# Fitting a minibinder to the ribonuclease P protein

An arginine sits in a loop of this target, offering a charge to pair with and a long side chain to lean on. Nearby lie a tyrosine on a strand and helices bearing more positive charges. The target is the ribonuclease P protein component from Alphaproteobacteria, or possibly one domain of it. Every structure and outcome here is computed, and none comes from an assay.

Target sequence: MIHLQHRADFLRAAKAPYAARTGVVVQARPREDDSSDIRVGFTATKKVGNAVVRNRVKRRLREAARSLLPDLGRPGHDYVFIARAGTFDRPWQALLDDVKAALIRLGANKPARAEP

Starting binder, 94 residues: NPEKEDKKYFRKLKRMVKRILRKDENAAGLEIYKAVKKFLDKDYPKRYAKRYRKKGDVNKYDVKFEIIEVLVEQVEEDPEYAEDFKVTIKEILQ

Modelled complex:
Amino acid sequence: MIHLQHRADFLRAAKAPYAARTGVVVQARPREDDSSDIRVGFTATKKVGNAVVRNRVKRRLREAARSLLPDLGRPGHDYVFIARAGTFDRPWQALLDDVKAALIRLGANKPARAEP
Amino acid sequence: NPEKEDKKYFRKLKRMVKRILRKDENAAGLEIYKAVKKFLDKDYPKRYAKRYRKKGDVNKYDVKFEIIEVLVEQVEEDPEYAEDFKVTIKEILQ
């Protein structure tokens, strides 16, 4: 996976469509470059927990994204995966289902809205 | 009712930002960032957000606060993005 390298990329993704599930918020930003690459970013605020907690939730989201983006990711998009308080101890299959549902919603070409 | 509480605080944040911009529409992004950070740290009750996020609550106001929290941390790490924050926060608070 190609990772976002710059803080500006995260700021730009905050204005993009998003989908929210219990274990994750996913933002999808179409880029205005000519690349078909799918780029990814993972973030967890300090309110999610300490460094150990934040590293675990990011690792869990990274594994889910690696599994699902090849089939569900849109070319030329930046995806930002935001960990939530519940990401840490959410059962693995449920977390996969959250990410899958969010990516499917974002791929439907409709403005995303957080509705459970 | 967590959604009612989050909506109340979202409206408070929106009014605060609007008040700053009415007083000076050219208010610096760093001024807006500092005001929003203070609101999140002092006025927004973290116990509600933590409790309801832990229980899997997904309401749009809570999600907007989560996104705003991410942005505040980005500017904290690099204040040169404060003007981008001003633009983005205005869109989120619509």

Each round makes swaps in the binder and compares the result with the current lead, the best design so far.

## Round 1: E69D

Q: The binder's E69, in helix 3, lies against target K47 and forms a salt bridge with it. What happens when E69D shortens it?

A: The variant ranks higher and becomes the current lead. D69 keeps the bridge and adds a hydrogen bond to target T45, while binder Y44 and P45 now meet K47. The shorter acid may let the surfaces sit closer.

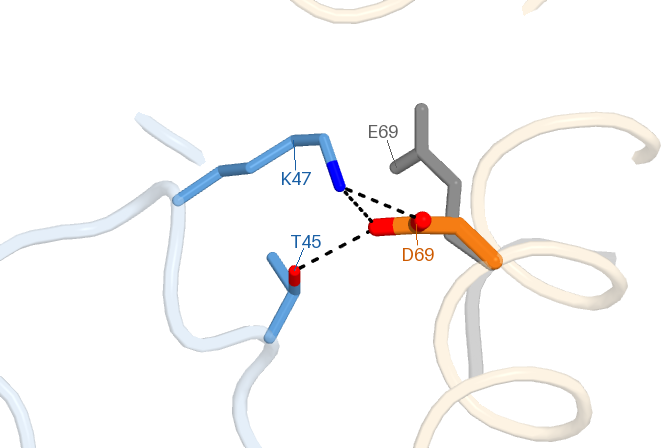
E69D beside target T45 and K47, with the old side chain gray, the new one orange and target residues blue. Only one of the repeated predictions is pictured each time, with dashes for its possible hydrogen bonds; some don't hold up in repeat predictions, and the text doesn't count them.

## Round 2: Q74F

Q: In this lead, Q74 of helix 3 only grazes target R7, F10 and T43. How does an aromatic ring fare there?

A: By the model, Q74F is far less likely to bind, and its placement on the target is uncertain. The ring may be too bulky or too nonpolar for this spot.

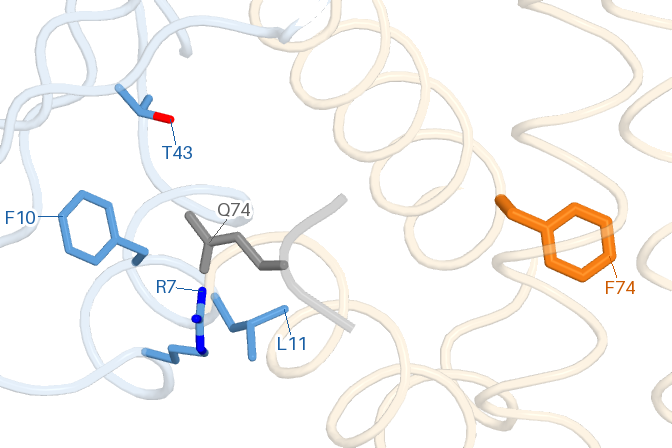
Q74F laid onto the earlier design's pose, near target R7, F10, L11 and T43.

## Round 3: V63T and D84E

Q: V63 in helix 3 rests on target Y18, A20 and V25, and D84 in helix 4 touches target L11. What do V63T and D84E do together?

A: The pair is predicted to improve binding, and both swaps join E69D in the current lead. T63 keeps valine's contacts and hydrogen-bonds to target R84, while the binder's longer E84 reaches target R12 for a salt bridge. Either could account for the gain.

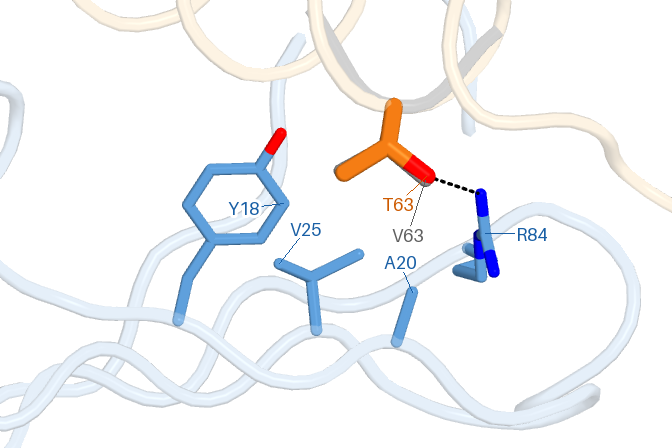
V63T among target Y18, A20, V25 and R84.

## Round 4: Y44E and E91D

Q: Y44 in helix 2 leans on target K47, and E91 in helix 4 on target K15. What follows from Y44E with E91D?

A: We expect a weaker binder. E44 bridges to K47 and D91 still touches K15, but binder D69 loses its hydrogen bond to target T45. The two acids may compete around one lysine, though this round cannot separate the swaps.

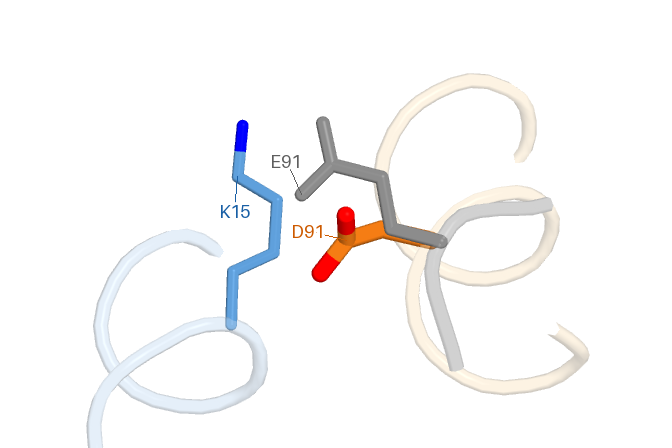
E91D beside target K15.

## Round 5: K4E and I67R

Q: K4 in helix 1 has no lasting target contact, while I67 in helix 3 covers target A14 and Y18. How do K4E and I67R fare?

A: This design ranks far lower. E4 stays out of the interface. R67 hydrogen-bonds to Y18 and the backbone of A14, but binder E84 loses its bridge to target R12. Arginine may fit this nonpolar patch poorly, although K4E could contribute.

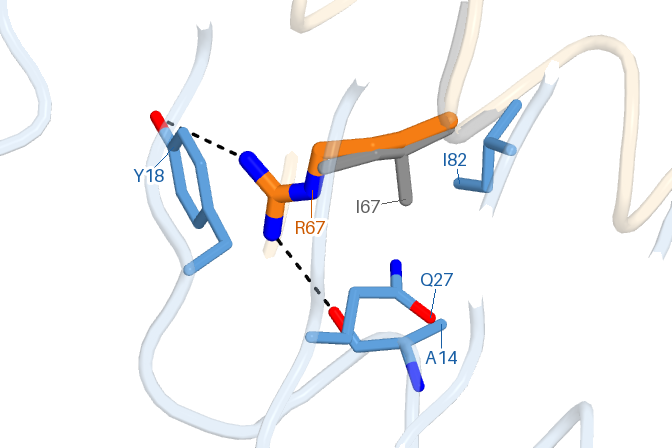
I67R near target A14, Y18, Q27 and I82.

## Round 6: I67R and Y81L

Q: Y81, in a binder loop, contacts target R7, A8 and L11. What if Y81L accompanies I67R, at the A14 and Y18 patch?

A: The combination is predicted to impair binding. L81 keeps the same neighbours and R67 bonds to the A14 backbone, but binder Y48 lets go of target K47 and A85. That loss may matter, though neither swap can be singled out.

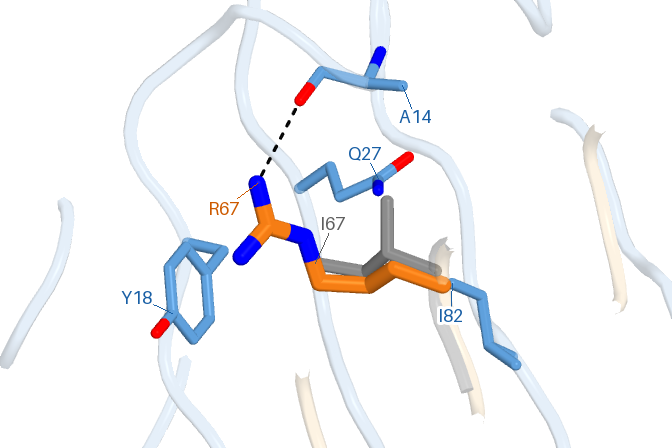
I67R with target A14, Y18, Q27 and I82 around it.

## Round 7: I67R and L71I

Q: L71 sits a helical turn from I67 and touches target L11 and A14, sharing the latter with I67. What comes of I67R with L71I?

A: The result is less likely to bind, by the model. R67 bonds to Y18 and the A14 backbone, while I71 touches only L11. Both positions give up their snug contact with A14, a possible cause.

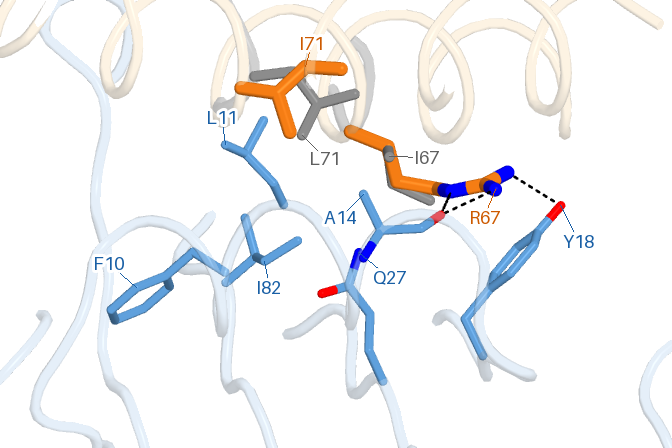
I67R and L71I facing target F10, L11, A14, Y18, Q27 and I82.

## Round 8: Y48F

Q: Y48 in helix 2 lies against target K47 and A85 and hydrogen-bonds to the A85 backbone. What does Y48F, removing just the hydroxyl, do?

A: It ranks lower. The ring keeps both neighbours but the hydrogen bond is gone, which suggests that the hydroxyl helps anchor helix 2.

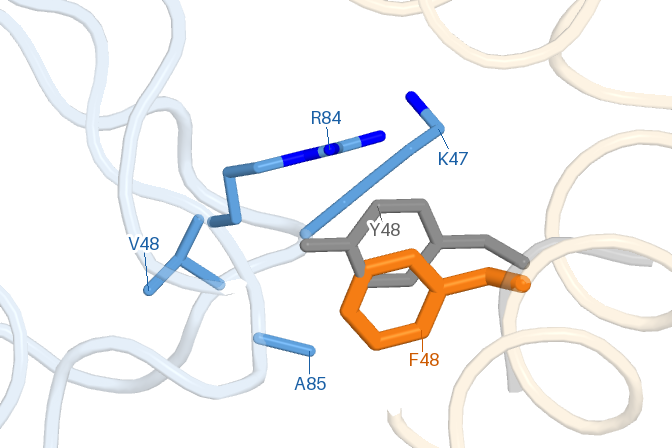
Y48F near target K47, V48, R84 and A85.

## Round 9: E73T

Q: E73 in helix 3 rests on target T45 and hydrogen-bonds to the backbone of target K46. How does E73T compare?

A: It is expected to be a much weaker binder. T73 only brushes target A44, T45 and K46. Threonine is probably too short to reach the backbone, and it lacks glutamate's charge.

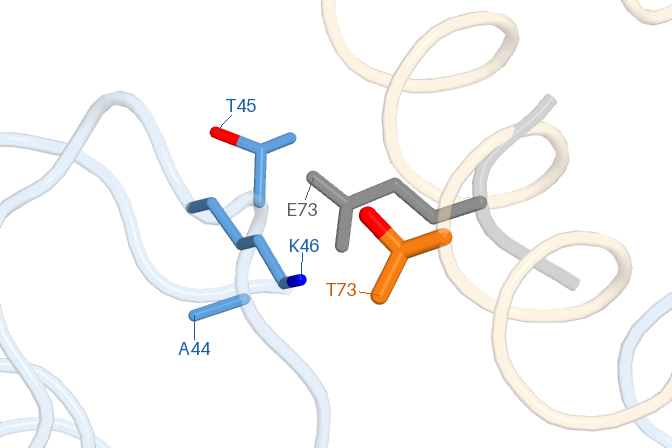
E73T beside target A44, T45 and K46.

## Round 10: T63M and E91D

Q: T63 touches target Y18, A20 and V25 and bonds to target R84, while E91 touches target K15. What about T63M with E91D?

A: The design falls far lower in rank. D91 stays on K15, but M63 loses V25 and the R84 bond, and binder Y48 leaves target A85. Methionine may be too long for this space, although E91D could share the cost.

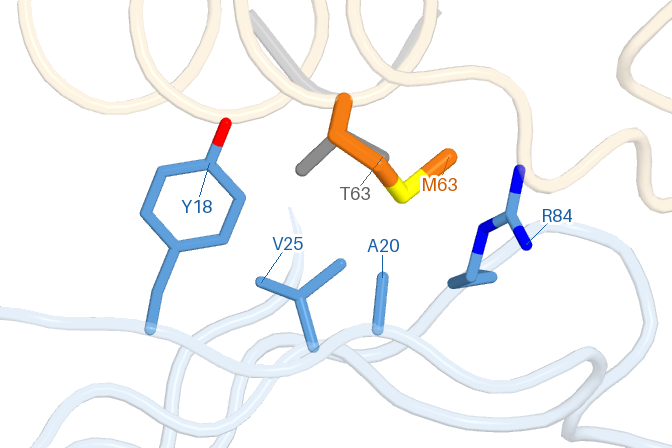
T63M among target Y18, A20, V25 and R84.

## Round 11: I67R

Q: What happens when I67R is the only swap, replacing the isoleucine against target A14 and Y18?

A: It is predicted to impair binding severely. R67 again bonds to Y18 and the A14 backbone, so this swap is costly by itself despite its new hydrogen bonds. They probably cannot repay confining a charge where a hydrophobic side chain fitted. The contacts leave unclear why rounds 6 and 7 are milder.

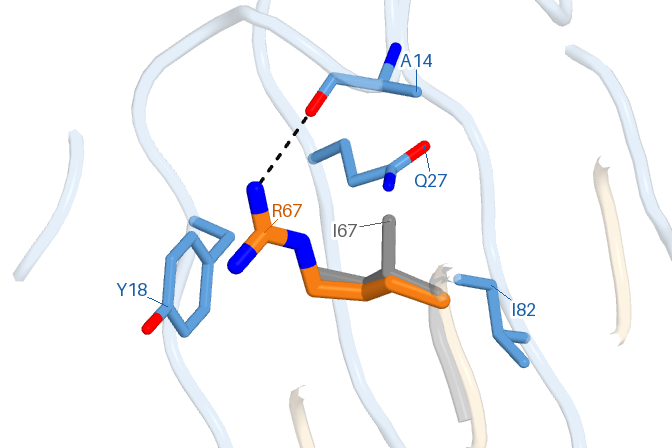
I67R alongside target A14, Y18, Q27 and I82.

## Round 12: P45S and Y48F

Q: In helix 2, P45 and Y48 both touch target K47, and Y48 also touches and bonds to target A85. Where do P45S and Y48F leave us?

A: With a design less likely to bind, by the model. S45 hardly reaches K47 and F48 loses A85, though new salt bridges to target K46 and K47 appear elsewhere. Y48F already ranks lower alone, so the share of P45S is unclear.

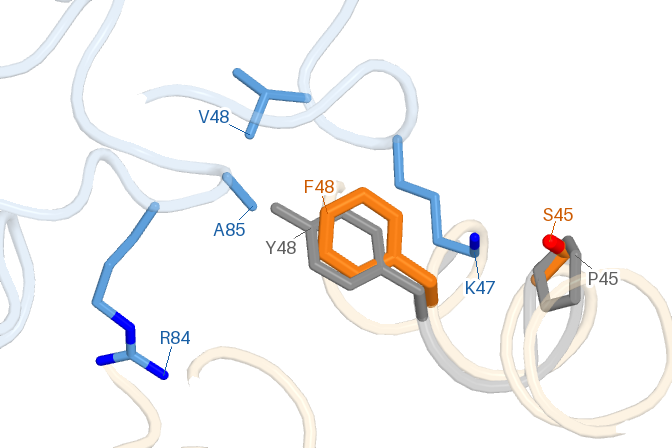
Y48F and P45S near target K47, V48, R84 and A85.

## Round 13: E66F

Q: E66 in helix 3 forms a salt bridge with target R84. What does E66F make of that arginine?

A: A far weaker binder is expected. F66 lies against R84 and binder D62 takes up a bridge to it, while binder Y48 loses its bond to target A85. Neither the ring nor the substitute acid seems to replace a well-placed glutamate.

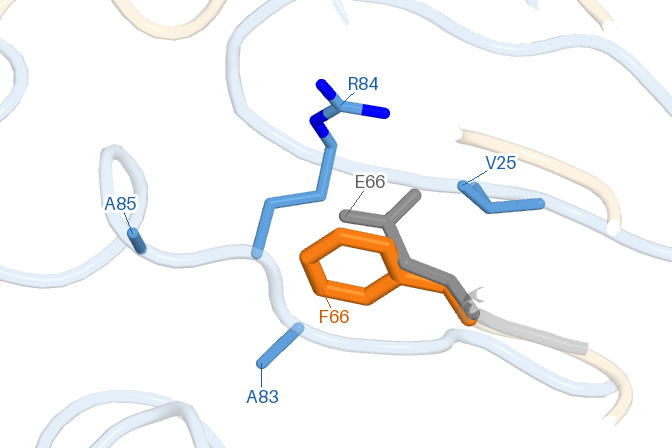
E66F near target V25, A83, R84 and A85.

## Round 14: E91D

Q: E91 touches target K15 from helix 4. What does E91D do alone?

A: The variant ranks lower. D91 still touches K15, so the contacts offer no explanation. This swap may account for some of the decline in rounds 4 and 10.

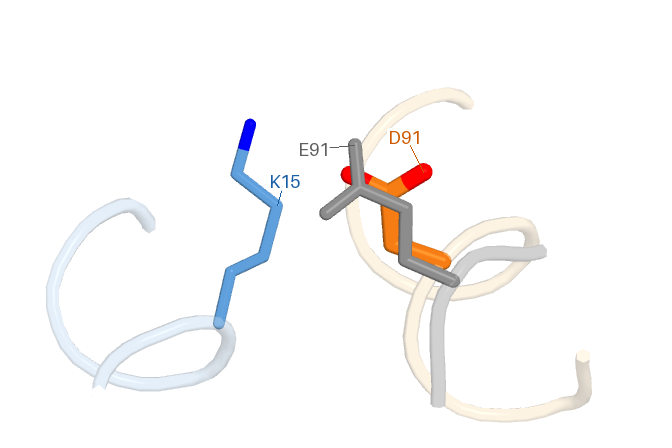
E91D next to target K15.

## Round 15: Y48F and Q74I

Q: Y48 holds target K47 and A85, and in the current lead Q74 touches target R7 and F10 and hydrogen-bonds to R7. How do Y48F and Q74I fare?

A: The model finds this design far less likely to bind and cannot place it reliably. Both swaps remove hydrogen-bonding groups. Y48F alone costs less, which, with round 2, suggests that position 74 dislikes hydrophobic replacements.

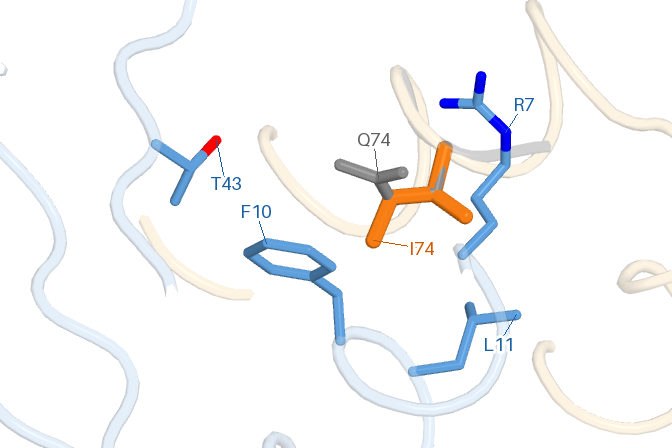
Q74I laid onto the earlier design's pose, near target R7, F10, L11 and T43.

## Round 16: V70L and L71D

Q: In helix 3, V70 nestles against target T43, T45 and I82, and L71 against target L11 and A14. What follows from V70L with L71D?

A: They are predicted to impair binding greatly. L70 adds contact with target A44, D71 loses A14, and binder Y48 leaves target A85. An acid against L11 is a plausible cause, but the larger leucine may also displace the helix.

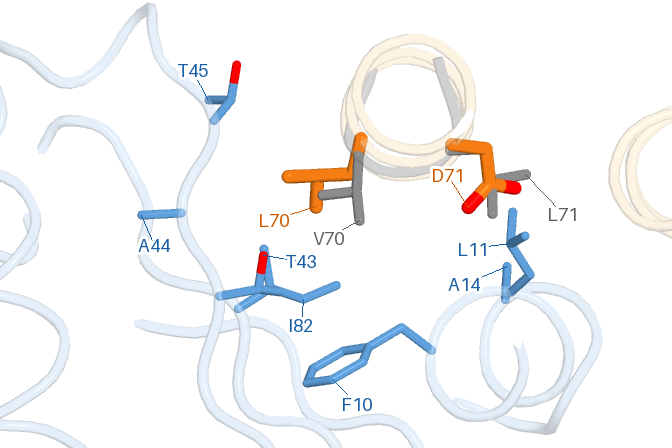
V70L and L71D facing target F10, L11, A14, T43, A44, T45 and I82.

## What this target wants

The best design is the lead from round 3, carrying V63T, E69D and D84E. It ranks far higher than the start, and its interface is predicted with confidence.

Final binder: NPEKEDKKYFRKLKRMVKRILRKDENAAGLEIYKAVKKFLDKDYPKRYAKRYRKKGDVNKYDTKFEIIDVLVEQVEEDPEYAEEFKVTIKEILQ

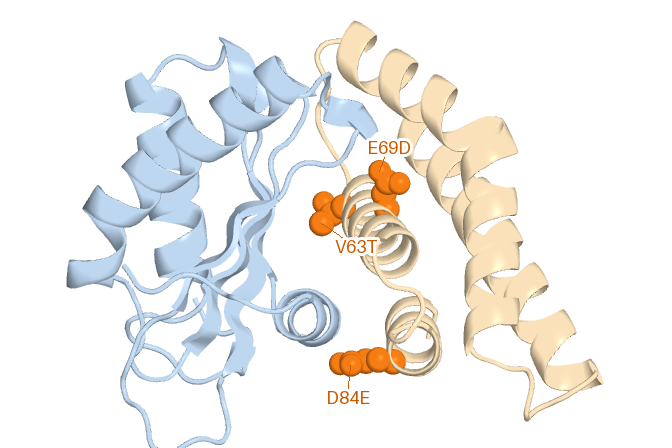
The final complex, with the target pale blue, the binder pale orange and side chains that differ from the start as orange spheres.

The predictions favor a hydrophobic centre on the binder's helix 3: I67, V70 and L71 against target A14, Y18, I82 and L11. Beside it, small polar T63 fits against target V25 and bonds to R84.

Around that centre, they favor acids of the right length: E66 for target R84, short D69 for T45 and K47, E73 for the K46 backbone, E84 for R12 and E91 by K15. The binder's Y48 and Q74 supply hydrogen bonds to the target's A85 backbone and R7. Support for T63 and E84 comes only as a pair.

By the model, avoid arginine at 67, hydrophobic replacements at 66 or 74, shorter side chains at 73 or 91, and loss of the hydroxyl at 48. Bulk at 63 and charge at 71 are also suspect, though each is tested only alongside another swap.